The target is the yeast polyol phosphate phosphatase PYP1: MVKAVIFTDFDGTVTLEDSNDYLTDTLGFGKEKRLKVFEGVLDDTKSFRQGFMEMLESIHTPFPECIKILEKKIRLDPGFKDTFEWAQENDVPVIVVSSGMKPIIKVLLTRLVGQESIHKIDIVSNEVEIDAHDQWKIIYKDESPFGHDKSRSIDAYKKKFESTLKAGEQRPVYFYCGDGVSDLSAAKECDLLFAKRGKDLVTYCKKQNVPFHEFDTFKDILASMKQVLAGEKTVAELMEN

The starting design is a 75-residue helical minibinder: GLEELKRMTADEAVDEFYELVRTGDPNSPAVQAFARAIAKRYMRAADGSTTAAYFAYVLLQQLLELGRRIARARQ

In silico complex, binder last:
Amino acid sequence: MVKAVIFTDFDGTVTLEDSNDYLTDTLGFGKEKRLKVFEGVLDDTKSFRQGFMEMLESIHTPFPECIKILEKKIRLDPGFKDTFEWAQENDVPVIVVSSGMKPIIKVLLTRLVGQESIHKIDIVSNEVEIDAHDQWKIIYKDESPFGHDKSRSIDAYKKKFESTLKAGEQRPVYFYCGDGVSDLSAAKECDLLFAKRGKDLVTYCKKQNVPFHEFDTFKDILASMKQVLAGEKTVAELMEN
Amino acid sequence: GLEELKRMTADEAVDEFYELVRTGDPNSPAVQAFARAIAKRYMRAADGSTTAAYFAYVLLQQLLELGRRIARARQ
């Protein structure tokens, strides 16, 4: 019986930096052009999907080199490894739900959890098509305005876990970890939202009276999840809004 | 107006938008331009990061939806 499930965003939540912005700013057309692209989105001259794709298509560095650069630059949350190990010991699935690119996420997480353990993390995200010359393009997960409808992905996992429940069994507690407003629709599918301190999701939740539990690192998240599973606190008692 | 936005806090800008929609035509070019200016200001404060652009887009859609709701309520 699965007692809890961890859903988490990646960029800005498990990582300290956004990998897509970093690649565009250092290897692509740069920060100034990126700003202009997104101003066009806000003016309705292009969609978010089109703008994000323009950003990534400005990068002509072969994919393996992009990966090496990201491995050096992108820092990972100091508590995520311990959280993952605890989750494995307690049969708590860990599912990354991201608007990023799966090969990047996989490589960065592999450095943290190891080659033997990476297959134990489900990664639901956009894909990458790599050609014979190691040039690459993003392949969006779905047709939604941002390329990946995270709530749809989470709902599918919830249905999967709940389909195996026997009479009298309680459904899992669903945790969501995020940092941006893009995580809100995903968080609404879950029982407790962990929102990164100092990021836009906390600001939005406070203004809109959406319940959340603020965190600095996954060490905080792990401590809270242990309290819930031990029956020391309810999810409602951890809500700070 | 747009000139006044430069001197406003974030909360003041949202309150001003609400008043423009409440007292005027929420579909007017001026009201629409003000909503977009609010969103662009948020995005620029974060150097146009992808996360900030997403937030700015959501904010813009919420402002425009507020205007549509108020316009429907008047009918």
């Amino acid at each position: 019986m699965v007692k809890a499930v961890i859903f988490t965003d990646f960029d800005g939540t498990v990582t300290l930096e956004d990998s897509n912005d970093y690649l565009t700013d250092t290897l692509g057309f740069g920060k100034e052009k990126r700003l202009k692209v997104f101003e066009g989105v806000l003016d309705d001259t292009k969609s978010f999907r089109q703008g994000f794709m323009e950003m990534l298509e400005s990068i002509h560095t072969p994919f393996p080199e992009c990966i090496k650069i990201l491995e050096k630059k992108i820092r990972l949350d100091p508590g995520f490894k311990d959280t993952f190990e605890w989750a494995q010991e307690n049969d708590v699935p860990v599912i990354v739900v991201s608007s990023g690119m799966k090969p990047i996420i996989k490589v960065l997480l592999t450095r943290l959890v190891g080659q033997e353990s990476i297959h134990k993390i489900d990664i639901v995200s956009n894909e990458v098509e790599i050609d014979a010359h190691d040039q690459w393009k993003i392949i969006y997960k779905d047709e939604s305005p941002f390329g990946h409808d995270k709530s749809r992905s989470i709902d599918a996992y919830k249905k999967k876990f709940e389909s195996t429940l026997k009479a009298g069994e309680q459904r899992p507690v669903y945790f969501y970890c995020g940092d941006g407003v893009s995580d809100l629709s995903a968080a609404k599918e879950c029982d407790l939202l962990f929102a990164k301190r100092g990021k836009d999701l906390v600001t939005y939740c406070k203004k809109q009276n959406v319940p959340f539990h603020e965190f600095d690192t996954f060490k905080d998240i792990l401590a809270s999840m242990k309290q819930v599973l031990a029956g020391e606190k309810t999810v409602a008692e951890l809500m700070e809004n | 107006g747009l000139e006044e936005l430069k001197r406003m806090t974030a909360d003041e800008a949202v309150d001003e938008f609400y008043e423009l929609v409440r007292t005027g035509d929420p579909n007017s070019p001026a009201v629409q331009a003000f909503a977009r200016a609010i969103a662009k200001r948020y995005m620029r404060a974060a150097d146009g990061s992808t996360t900030a652009a997403y937030f700015a887009y959501v904010l813009l859609q919420q402002l425009l939806e507020l205007g549509r709701r108020i316009a429907r309520a008047r009918q």

On one side of the site, a target helix presents hydrophobic Leu35, Phe38 and Leu42 beside acidic Glu39 and Asp43. Target Phe48 and Phe146 form an aromatic patch, while Val181, Asp200, Tyr204 and Lys207 offer a more mixed surface. The binder meets the site mainly with its third and fourth helices.

All structures and outcomes here come from computational prediction, and real binding may differ. Each candidate is built on the best design so far, called the template, and compared with it.

## Candidate 1: G48E, T50D, Y54W, Y57I

With G48E, T50D, Y54W and Y57I in place, predicted binding falls sharply. Binder Gly48, in the loop before helix 4, loses its backbone hydrogen bond to target Arg34 on becoming glutamate. Binder Thr50 hydrogen bonds to target Asp21, whereas Asp50 lies near target Asp18 and Asp179, where repulsion may outweigh a new salt bridge to Lys199. Binder Trp54 also loses target Val181, so no single replacement can be blamed.

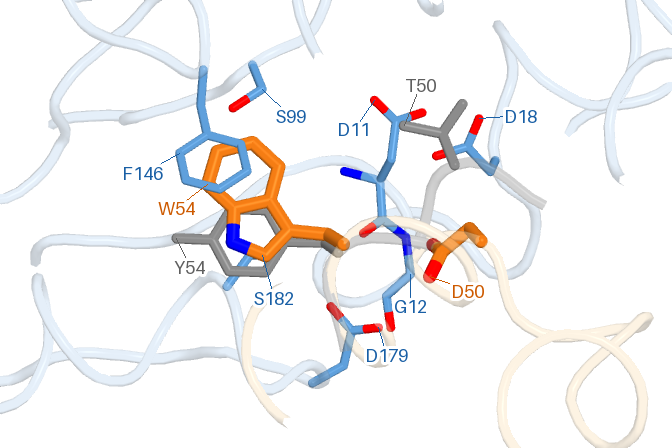
T50D and Y54W near target Asp18, Phe146 and Asp179, with the old binder overlaid on the new pose, old side chains gray, new ones orange and target residues blue. Here and below, any dashes link polar atoms that lie close in one sampled model; only those that persist from model to model count as bonds in the text.

## Candidate 2: K40R

Introducing K40R into helix 3 keeps the binder's predicted affinity about the same. Arginine preserves the salt bridge to target Asp43 and leans on target Glu39 instead of Leu42. Either positive side chain seems to serve, and the template keeps Lys40.

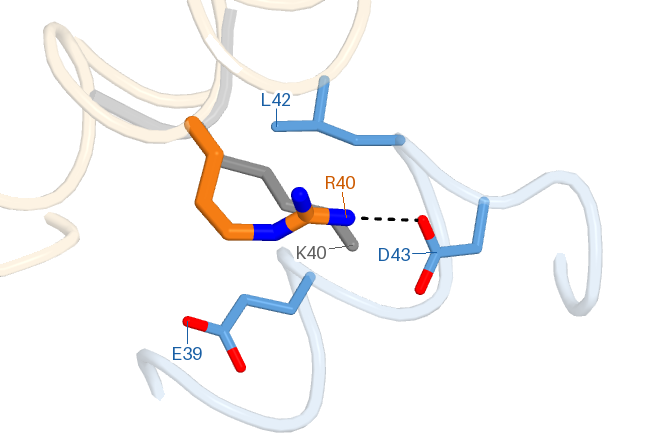
K40R beside target Glu39, Leu42 and Asp43.

## Candidate 3: R36H, M43A, F55H, L60F

The complex with the R36H, M43A, F55H and L60F variant is modelled as far weaker than the template's. Binder His36 lacks arginine's salt bridge to target Asp44, and Ala43 gives up methionine's contacts with target Leu35, Phe38, Glu39 and Leu42. The binder shifts, and its residue 55 leaves target Tyr204 for Ser182. Weakening several anchors together probably explains the loss.

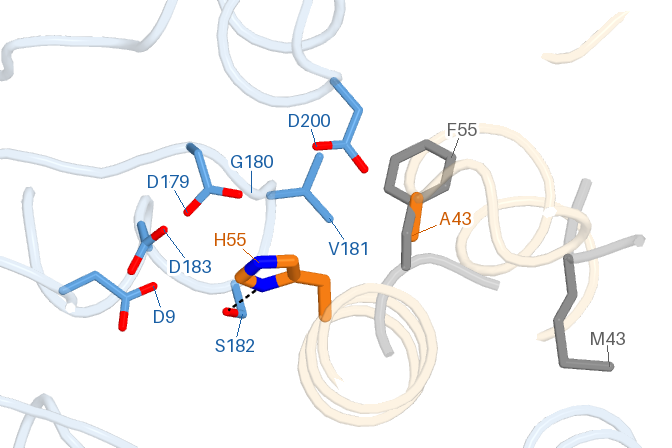
F55H and M43A with target Gly180, Val181, Ser182 and Asp200.

## Candidate 4: A39L, M43R, T51A

The short version for A39L, M43R and T51A: little expected change in binding. Binder Arg43 still lies against target Leu35 and Phe38, its long chain perhaps standing in for methionine, but brings positive charge near target Arg34. Binder Leu39 and Ala51 only graze the target, while binder Asp15 gains a salt bridge to target Lys207. Gains and losses may cancel, and the template stays.

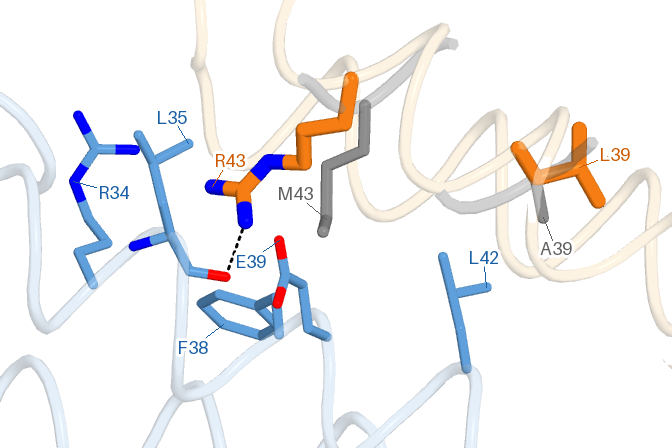
M43R and A39L near target Arg34, Leu35, Phe38 and Leu42.

## Candidate 5: R41Q, M43P, A53S

The R41Q, M43P and A53S variant's computed affinity appears far lower than the template's. No reliable placement emerges, so its contacts cannot be read. Binder Pro43 is a plausible culprit, since proline disrupts helices and here removes a methionine that rests on the target.

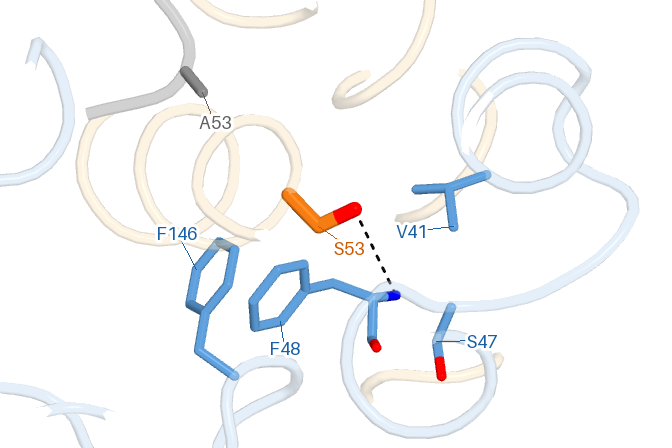
A53S with target Val41, Phe48 and Phe146, the old binder overlaid on the new pose.

## Candidate 6: A53S

If A53S goes ahead alone, the template is expected to be roughly matched as a binder. Serine, like alanine, fits against target Phe38 from helix 4. This points to the other replacements as the previous candidate's problem. The template keeps Ala53.

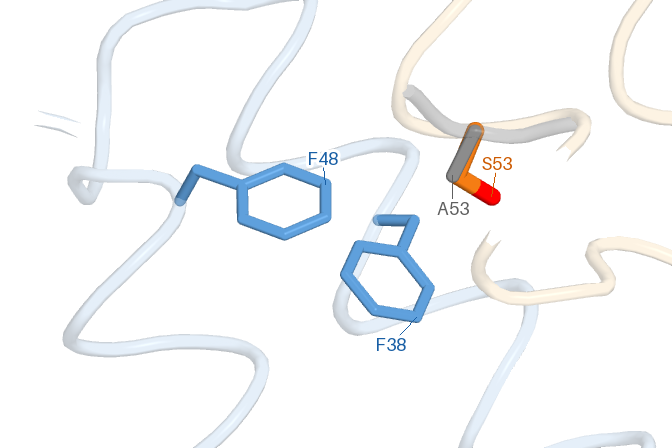
A53S beside target Phe38 and Phe48.

## Candidate 7: F55Y

With F55Y in place, predicted binding rises slightly. The helix 4 ring touches target Val181, Asp200 and Tyr204 both before and after. A hydroxyl may suit this partly polar patch, though no new contact explains the gain. Tyr55 enters the template.

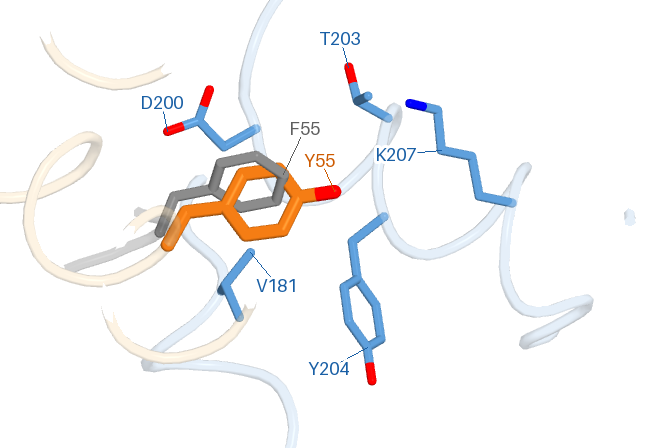
F55Y among target Val181, Asp200 and Tyr204.

## Candidate 8: A53Q

Introducing A53Q greatly lowers the binder's predicted affinity. Glutamine reaches target Phe48 as well as Phe38, while binder Thr50 loses touch with that same Phe38. A larger, polar side chain probably crowds this aromatic spot.

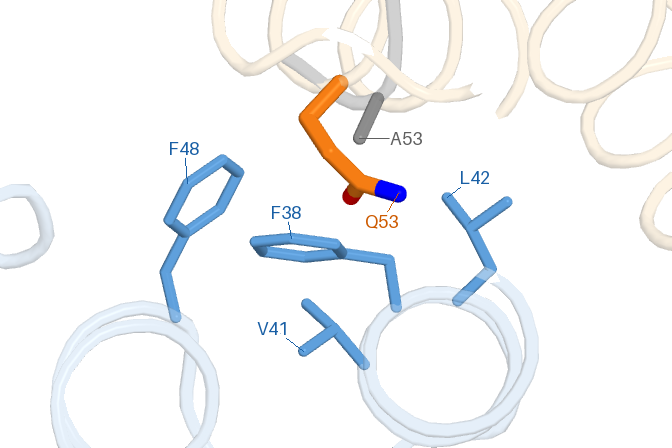
A53Q near target Phe38, Val41, Leu42 and Phe48.

## Candidate 9: Y42F

The complex with the Y42F variant is predicted to hold slightly less tightly than the template's. Binder Tyr42, on helix 3, hydrogen bonds to target Asp200. Phenylalanine lacks the hydroxyl and hardly reaches that residue, suggesting that the bond makes a modest contribution.

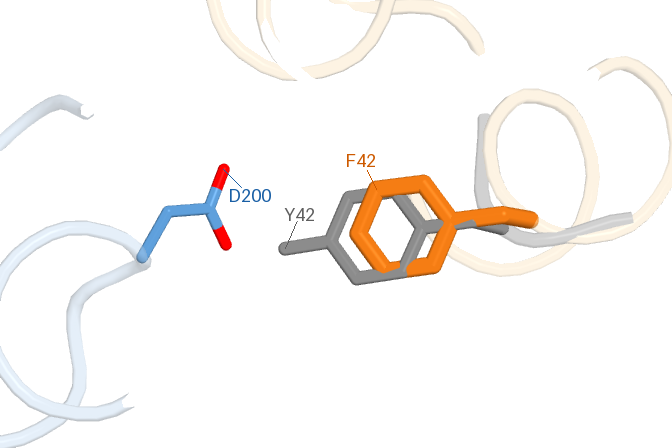
Y42F beside target Asp200.

## Candidate 10: K40Y, Y42M, A53M, V58F

In short, K40Y, Y42M, A53M and V58F give weaker expected binding. Binder Tyr40 trades the salt bridge with target Asp43 for a hydrogen bond, and binder Met42 loses target Asp200. Binder Met53 extends to target Val41 and Phe48, and binder Phe58 to target Leu184 and Tyr204. Lost polar contacts or crowding at position 53 may outweigh the added packing.

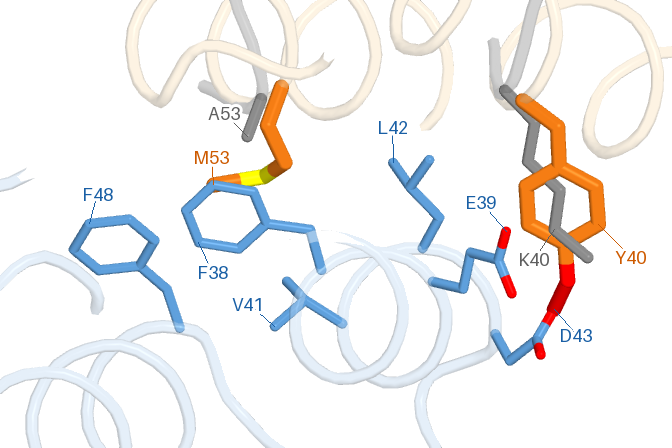
K40Y and A53M with target Phe38, Leu42, Asp43 and Phe48.

## Candidate 11: Y55L

The Y55L variant's modelled affinity seems lower than the template's. Leucine keeps contact with target Val181 and Asp200 but misses Tyr204. Both phenylalanine and tyrosine reach that residue, so a large aromatic ring probably spans this patch better.

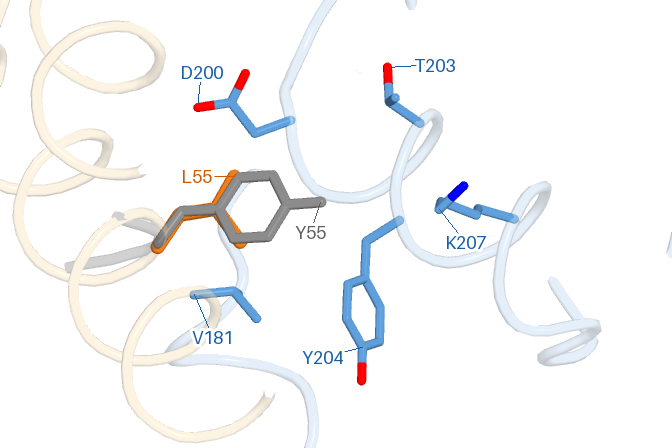
Y55L among target Val181, Asp200 and Tyr204.

## Candidate 12: A53V

If A53V goes ahead, the template is predicted to remain the better binder. Like glutamine, valine adds contact with target Phe48 while binder Thr50 loses target Phe38. Since valine is nonpolar and serine is tolerated, size looks like the main constraint.

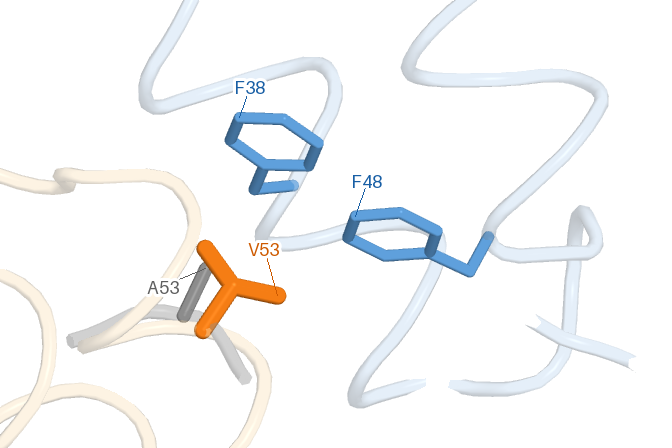
A53V beside target Phe38 and Phe48.

## Candidate 13: F34R, A39L, A52V, V58F

With F34R, A39L, A52V and V58F in place, computed binding rises. On helix 4, binder Phe58 keeps valine's contact with target Val181 and adds Tyr204. The other new side chains touch the target little or not at all, while binder Asp15 and Tyr18 engage target Lys207. Aromatic packing is a plausible contributor, but no candidate tests V58F alone. All four replacements enter the template.

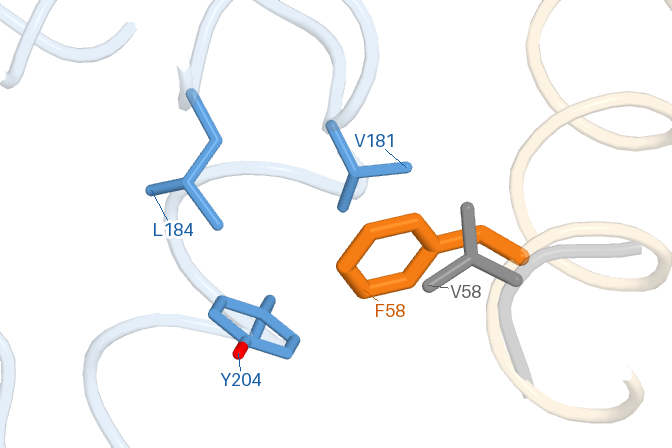
V58F near target Val181, Leu184 and Tyr204.

## Candidate 14: K40N, G48W, Y54W

Introducing K40N, G48W and Y54W lowers predicted affinity steeply. The binder's position becomes uncertain, so only the old contacts offer clues. Binder Lys40 pairs with target Asp43, binder Gly48 bonds to target Arg34, and binder Tyr54 nestles among target Phe48, Pro145, Phe146, Val181 and Ser182. Losing a charge while adding bulk at the other two positions may disrupt this fit.

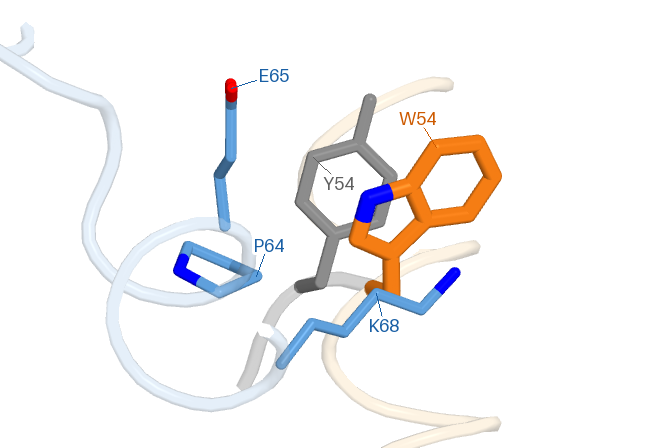
Y54W with target Pro64, Glu65 and Lys68, the old binder overlaid on the new pose.

## Candidate 15: A13L, V21K, T51A

The complex with the A13L, V21K and T51A variant is predicted to hold more tightly than the template's. Binder Leu13 and Lys21, on helix 2, make no lasting target contact. Binder Thr51 skims target Asp18, Asp179, Gly180 and Asp200, whereas alanine brushes only Asp200. Neighbouring binder Thr50 gains a hydrogen bond to target Arg34, but the contacts do not clearly explain the improvement. All three replacements are kept.

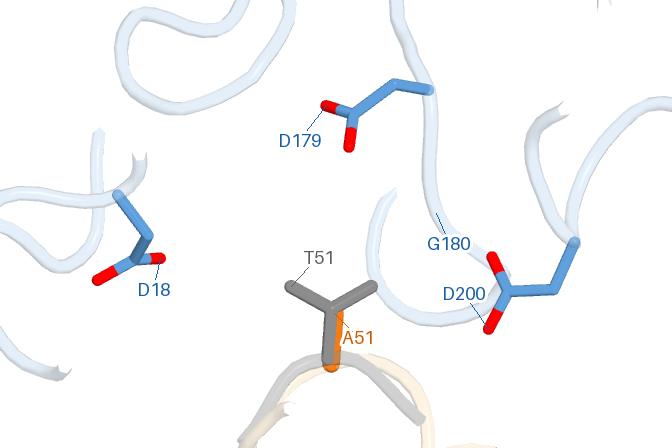
T51A near target Asp18, Asp179, Gly180 and Asp200.

## The resulting design

The best design carries A13L, V21K, F34R, A39L, T51A, A52V, F55Y and V58F, and is predicted to bind far better than the start: GLEELKRMTADELVDEFYELKRTGDPNSPAVQARARAILKRYMRAADGSTAVAYYAYFLLQQLLELGRRIARARQ

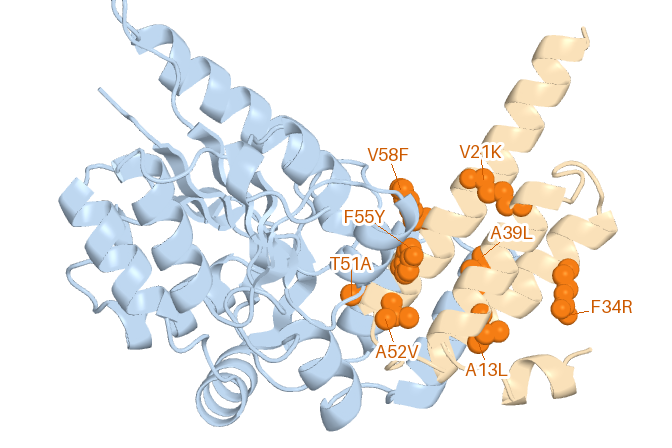
The final complex, with the target pale blue, the binder pale orange and side chains that differ from the start as orange spheres.

## What the predictions favor

On binder helix 3, the predictions favor positive side chains at 36 and 40 facing target Asp44 and Asp43, a long side chain at 43 against target Phe38, and, mildly, tyrosine at 42. On helix 4, they favor a small residue at 53 and a large aromatic ring at 55, tyrosine by a slight margin. The best design also sets its Phe58 against target Val181 and Tyr204, and its Asp15 and Tyr18 against target Lys207.

Binder Gly48, Thr50 and Tyr54 are worth preserving for their hydrogen bonds and aromatic packing, although they are only ever replaced in groups. The clearest things to avoid are bulk at binder position 53 and leucine at 55. With less certainty, the predictions also disfavor proline or alanine at 43, negative charge at 50, and larger side chains at 48 and 54.